# A helical minibinder on the surface of CheW

The target is the chemotaxis protein CheW from the Bacteroidota/Chlorobiota group, and the binder is an 81-residue miniprotein. All structures and binding effects described here are inferred by computation, not observed in experiments.

Target sequence: MEEVVKSSILMNQEGEKSEMMQLVTFELAGEIFGIDILKVQEISPMTKITRVPNAPHYVEGVINLRGKVIPVVDLRKILNLDLKGYDANTRIIVLHIEGKVIGILVDKMSEVIWVNKNSIETNPTQTDSKVSEGYIVGVVNLEDRLVILLDLYKVFNIQAEQKN

Starting binder sequence: MSPEERKERLFKEMQEKFLNVLDFFLDLFGVDDEEGLLELLEVFMEVFEEILEENGIELDEEKREMLKKEFREMLKEYLSQ

Predicted complex (target, then binder):
């Protein structure tokens, strides 16, 4: 069933491509979040993080990723979510946003999904999440779960350039 | 490419990477005091030495201090803009 639905979407993509986007999803403190796959450069398992003592508390430090020095933040601390220690499921999602390369720590990766932009609820009436509405683009209801779509520009206070 | 040319290219790449990390900490985190930025330099040098080792390059202490001085000068120049 799902495979047939995916095939139909692919065959209709030429007429509806501007209405679909692909999300990388992950867990933070038991909640499922999503971000635009176009902002994701790569996903890495935990590696040595070198602390930066005078950085804000949500900055874990920097990593060496194959010769690239990448700052890493704990997204749970930015979003004021409950913290847990690192484990085998912990991942670093490396983002590329407006020329900046930033790693974010997440508790666990989930699936990559296609969503219709029209299905994103931009003003949800029920939010059980502790996450500030200013960091949220909207919410997507998937069959048996809720995905909170993050606004990475707001999370990192990055200005988006106009592209025409 | 000679070993010396490869080493020089790697050093230039690391200088650019330092400026990118510096920009990140200045822009997003507002770390602009000299002490904080010198600590960032020490952290970057630690990671940079790891990258050099991965590329088969070992630094003696004299060369390490020369590179730290060079990055410190880059930091000063960057902040004066």
């Amino acid at each position: 069933m799902e495979e047939v639905v995916k095939s139909s979407i692919l065959m209709n993509q030429e007429g509806e491509k501007s209405e679909m986007m692909q999300l990388v999803t992950f867990e933070l403190a038991g909640e499922i979040f999503g971000i635009d796959i176009l902002k994701v450069q790569e996903i890495s398992p935990m590696t040595k993080i070198t602390r930066v003592p005078n950085a804000p508390h949500y900055v874990e430090g920097v990593i060496n990723l194959r010769g690239k020095v990448i700052p890493v933040v704990d997204l749970r601390k930015i979003l004021n979510l409950d913290l847990k220690g690192y484990d085998a499921n912990t991942r670093i999602i490396v983002l590329h946003i407006e020329g900046k390369v930033i790693g974010i720590l997440v508790d666990k990766m989930s699936e990559v999904i296609w969503v219709n932009k029209n299905s994103i609820e931009t003003n949800p009436t029920q939010t059980d999440s502790k996450v500030s509405e200013g960091y949220i683009v909207g919410v997507v209801n998937l069959e048996d779960r809720l995905v909170i779509l993050l606004d990475l520009y707001k999370v990192f206070n990055i200005q988006a350039e106009q592209k025409n | 490419m000679s070993p010396e040319e490869r080493k020089e290219r790697l050093f230039k790449e690391m200088q650019e990477k330092f400026l990118n990390v510096l920009d990140f900490f200045l822009d997003l985190f507002g770390v602009d005091d000299e002490e904080g930025l010198l600590e960032l330099l020490e952290v970057f040098m630690e990671v940079f030495e790891e990258i050099l080792e991965e590329n088969g390059i070992e630094l003696d202490e004299e060369k390490r201090e020369m590179l730290k001085k060079e990055f410190r000068e880059m930091l000063k120049e960057y902040l004066s803009q």

The starting design lays two helices against the strands and loops of CheW. On helix 1, binder residues V21, F24, F25 and F29 cover a hydrophobic surface that includes target V52, V59, V69, P71 and I102, while binder D23 and D27 pair with target K100. On helix 2, binder L40, V43, F44, V47 and I51 pack along target T50, V52, N64 and V69. Binder E46 and E50 form salt bridges with target K48, and binder E39 and E54 hydrogen-bond to target N54 and N64, respectively.

Each variant makes one change to the template, the best design so far, and is compared with it.

## The flanks of helix 1

Given L28->M, the variant is expected to surpass the template, here the starting design, in binding CheW. Binder L28 packs on target K100, and methionine keeps that contact while also reaching target I158. Its long, flexible side chain may suit this edge better than branched leucine. Nearby, binder F24 gains packing on target K100 and V101, and binder F29 on target P71. M28 joins the template.

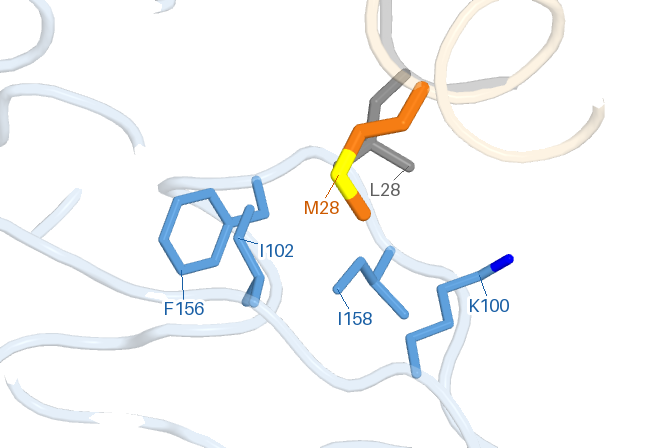
L28->M beside target K100, I102, F156 and I158, with the old side chain in gray, the new one in orange and target residues in blue. Each close-up shows one of several predicted models, with close polar atoms joined by dashes; only those that persist from model to model count as bonds in the text.

K17->S is a predicted improvement on the template. The binder's lysine only grazes target G67 and K68, whereas serine packs on target V69 and hydrogen-bonds to its backbone. A short hydroxyl side chain plausibly fits the exposed strand better and removes a positive charge near K68. Other helix 1 contacts rearrange, and binder N20 gains a hydrogen bond to the backbone of target V101. S17 is carried forward.

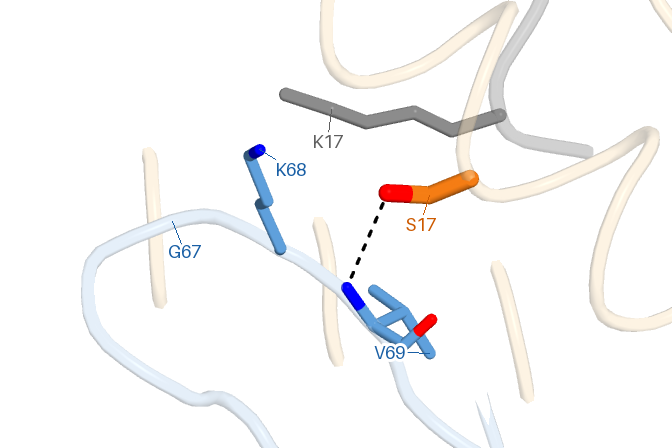
K17->S with target G67, K68 and V69.

## The N64 edge and the hydrophobic centre

For E54->F, the computed consequence is a loss in complex formation. Binder E54 hydrogen-bonds to target N64, but phenylalanine cannot replace that bond and finds no lasting contact of its own. Binder V47 also loses its packing on target V69. This edge appears to suit a polar partner, and E54 stays.

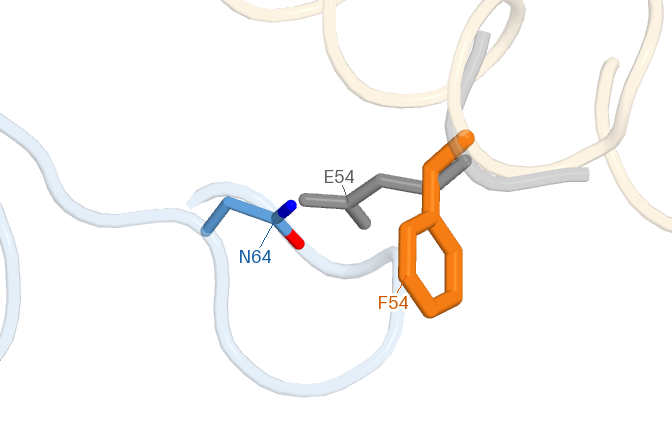
E54->F with target N64.

The F25->L variant is predicted to associate with CheW less readily than the template. Binder F25 packs on target V52 and V59, while the smaller leucine merely brushes V59. Binder V21 gains contact with target V62, but binder V47 comes away from target V69. The ring's reach probably matters here, and F25 is retained.

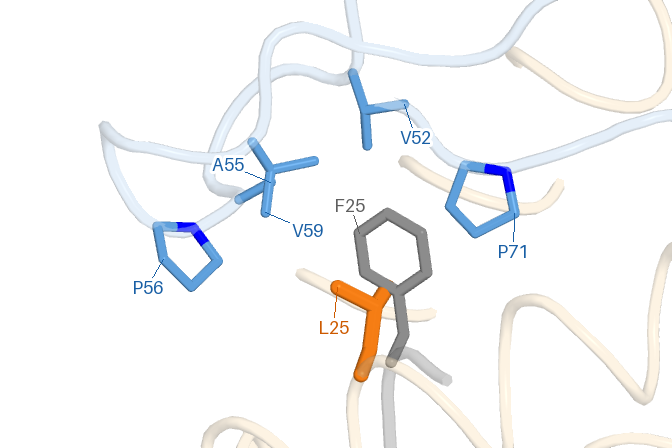
F25->L with target V52, A55, P56, V59 and P71.

With V21->I, modelled binding is on par with the template. Both binder side chains are hydrophobic and branch close to the backbone, and both pack on target V69. The added carbon finds no new partner, and small adjustments around binder M28 and F29 bring no net benefit. The template keeps V21.

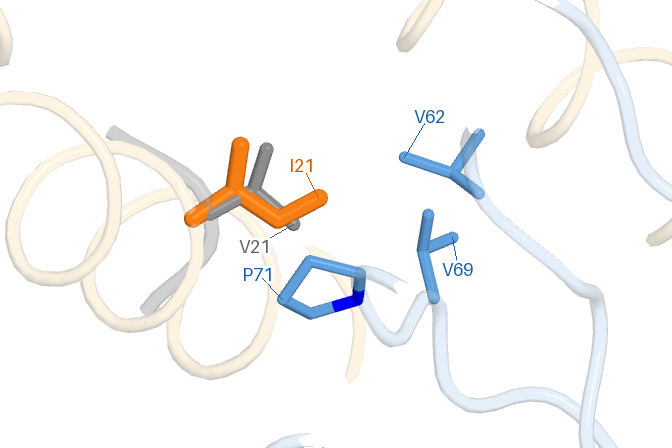
V21->I with target V62, V69 and P71.

## Helix 2 against the T50–N54 loop

Given V43->Q, the variant is expected to fall far short of the template. Binder V43 packs on target T50 and V52, and glutamine gives up both for contact with target P53. The longer side chain may not fit against the loop, and its polar amide is a poor match for a largely nonpolar spot. The change is dropped.

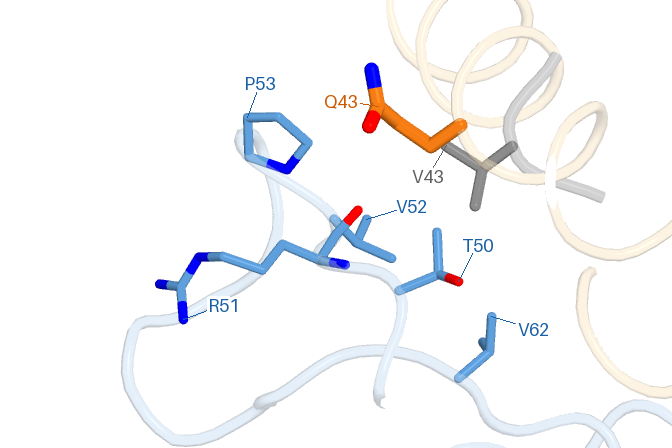
V43->Q with target T50, R51, V52, P53 and V62.

V43->M is a predicted regression from the template. Methionine preserves the packing on target T50 and V52 and extends to V62, yet binder F29 loses contact with target V59. Extra bulk here may disturb the seating of the other helix, so a locally richer contact need not improve the whole interface. The template is unchanged.

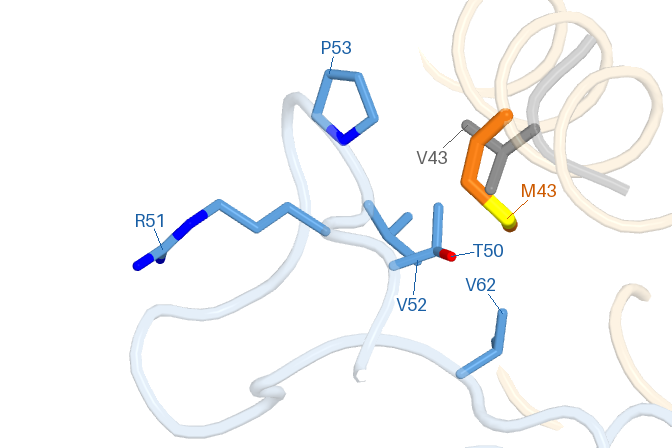
V43->M with target T50, R51, V52, P53 and V62.

E39->K makes no appreciable difference to computed complex formation. The binder trades a hydrogen bond to target N54 for lysine packing on target P53. Elsewhere, binder M14 and F25 gain contacts while F29 loses its hold on target V59. Both neighbouring target residues are uncharged, which may explain why reversing the charge is tolerated. E39 remains.

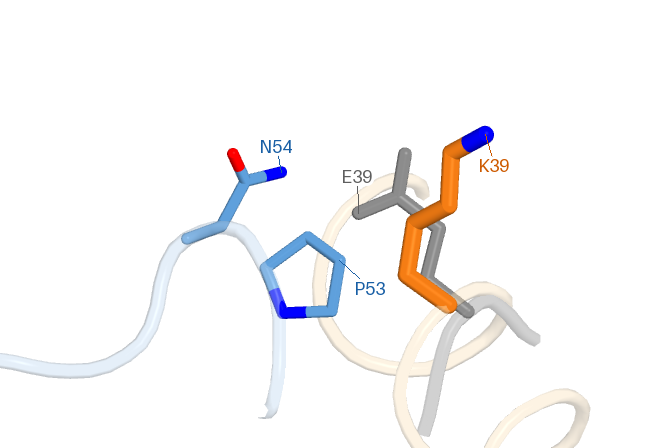
E39->K with target P53 and N54.

## Helix 1 beside K100 and V101

The F24->H variant is predicted to associate about as readily as the template. Binder F24 packs on target V59, P71, V73 and I102. Histidine keeps P71 and I102, adds K100 and V101, and hydrogen-bonds to the V101 backbone, while binder F29 takes over contact with V73. The polar ring seems to make up for the hydrophobic packing it gives away. With no gain, F24 is kept.

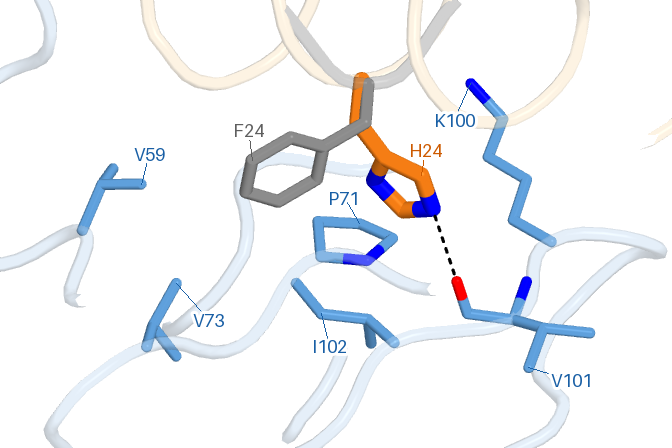
F24->H with target V59, P71, V73, K100, V101 and I102.

With D23->R, modelled binding is far looser than in the template. Binder D23 forms a salt bridge with target K100, whereas arginine has no steady partner and brings a like charge near that lysine. The binder shifts on the surface and, despite some new packing, loses its N20 and E39 hydrogen bonds and the contact between its M28 and target F156. Repulsion is a plausible cause, and D23 stays.

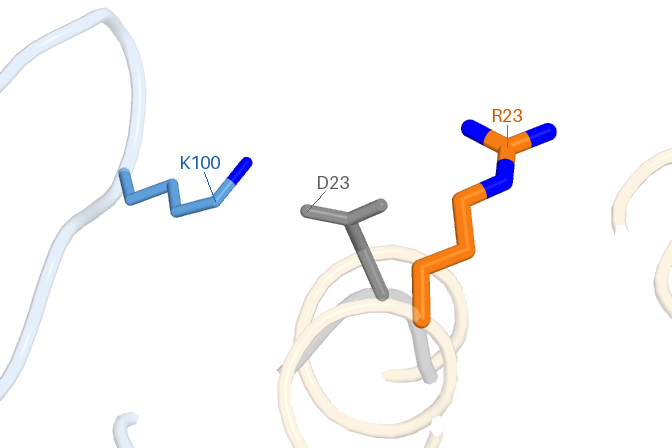
D23->R with target K100.

Given N20->W, the variant is expected to fall short of the template. The hydrogen bond from binder N20 to the backbone of target V101 disappears, tryptophan settles on no target residue, and binder F24 loses target V73. The large indole may be awkward to accommodate here, although these contacts alone do not establish the cause. The change is not adopted.

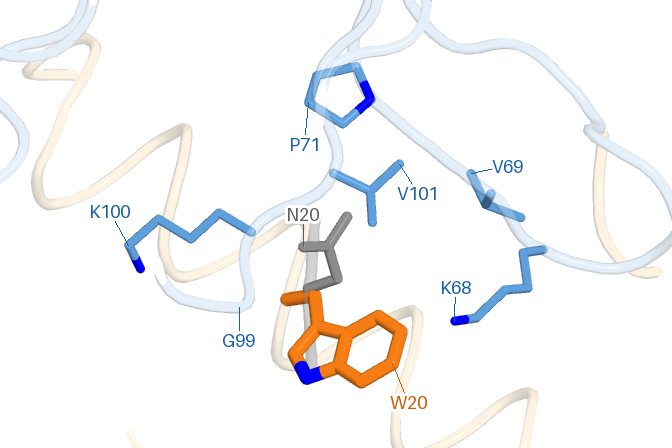
N20->W with target K68, V69, P71, G99, K100 and V101.

## Side-chain fit along both helices

V43->L represents a predicted regression from the template. Like methionine, leucine retains valine's contacts with target T50 and V52 and adds V62. Again binder F29 comes off target V59, this time gaining N54. The repetition suggests that larger side chains at binder position 43 crowd the interface even when they are hydrophobic. Leucine is set aside.

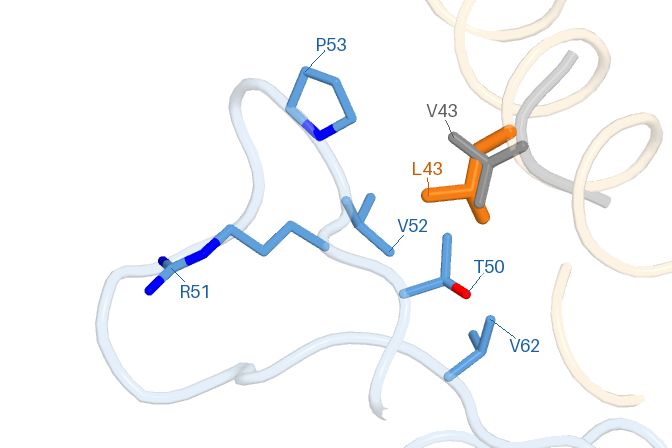
V43->L with target T50, R51, V52, P53 and V62.

For I51->L, the computed effect on complex formation is a loss. Binder I51 packs on target N64 and G67, but leucine holds only G67. Binder F25 gains target A55 while F29 loses V59. Since isoleucine and leucine are isomers, the position of the branch probably decides the fit against N64. I51 is retained.

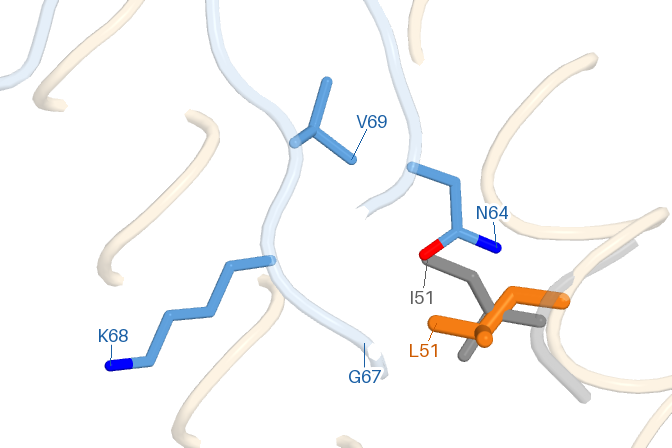
I51->L with target N64, G67, K68 and V69.

The F25->I variant is predicted to associate less readily than the template. Isoleucine keeps neither of the ring's contacts with target V52 and V59. Binder V21 picks up target V62 and P71, but the D23 salt bridge and the packing of F29 on V59 are lost. As with leucine, a shorter aliphatic group seems unable to span the gap, so F25 stays.

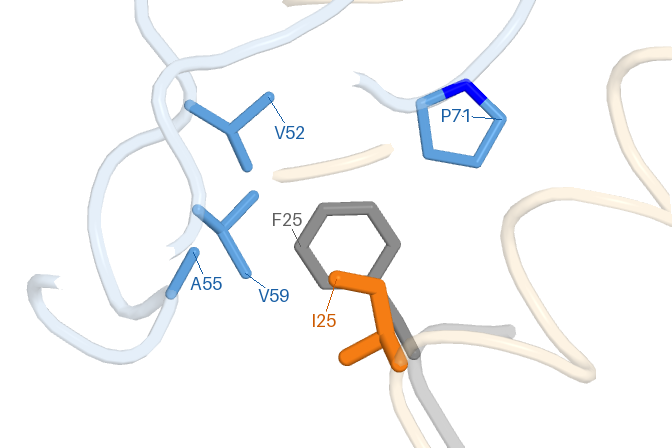
F25->I with target V52, A55, V59 and P71.

With N20->F, modelled binding is roughly level with the template. Like tryptophan, phenylalanine forfeits the hydrogen bond to target V101 and makes no stable contact, so that bond appears dispensable. Here binder F24 gains target K100 and V101 and binder F29 gains Y58, perhaps offsetting contacts lost by binder S17, F24 and D27. The template keeps N20.

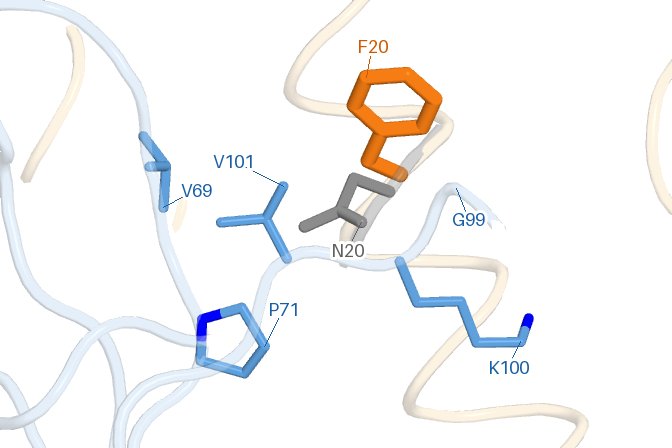
N20->F with target V69, P71, G99, K100 and V101.

Given V43->A, the variant is expected to surpass the template. Where valine packs on target T50 and V52, alanine only skims T50, R51, V52 and V62. Binder M14 gains target V69, and binder F24 exchanges V73 for K100 and V101, while F29 loses A55. Since every larger replacement fares worse, the small, helix-favoring alanine probably lets the binder settle more comfortably. A43 enters the template.

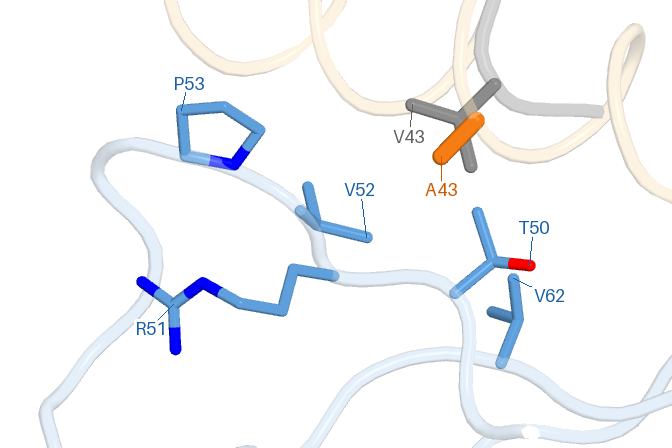
V43->A with target T50, R51, V52, P53 and V62.

## The assembled interface

The best design combines L28->M, K17->S and V43->A. It is predicted to bind far better than the starting design, and its interface is modelled with confidence.

Final binder sequence: MSPEERKERLFKEMQESFLNVLDFFLDMFGVDDEEGLLELLEAFMEVFEEILEENGIELDEEKREMLKKEFREMLKEYLSQ

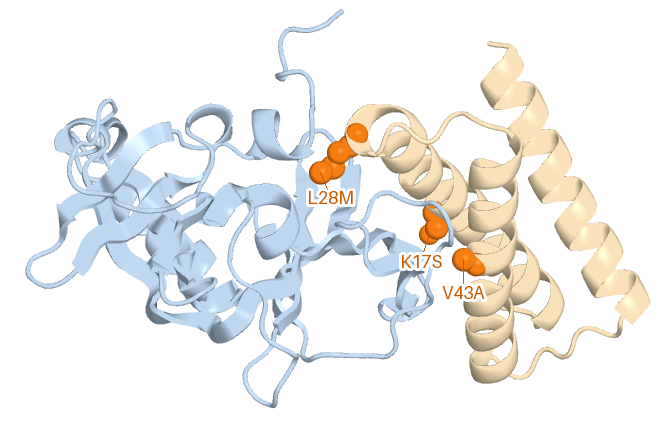
The whole final complex, with the target in pale blue, the binder in pale orange and side chains that differ from the start as orange spheres.

## What this surface of CheW asks of a binder

The predictions favor an aromatic centre on helix 1. Binder F25 reaches target V52 and V59 where leucine and isoleucine fall short, and binder F24, for which histidine can stand in, covers P71 and I102. Binder F29 spreads across target P56, Y58 and V59. Around this centre, the preferred binder residues are a flexible methionine at 28, valine or isoleucine at 21, and a serine at 17 that bonds to the backbone of target V69.

On helix 2, the predictions favor alanine at binder position 43 and isoleucine at 51, with a polar E54 facing target N64. Binder L40, F44 and V47 supply further packing, and E46 and E50 pair with target K48, though none of these is varied here. Binder position 39 accepts either glutamate or lysine, and position 20 either asparagine or phenylalanine.

The changes to avoid, by these predictions, are side chains larger than valine at 43, especially glutamine, along with tryptophan at 20 and phenylalanine at 54. Arginine at 23, near target K100, is strongly disfavored, even though the D23 salt bridge is not among the final design's steady contacts.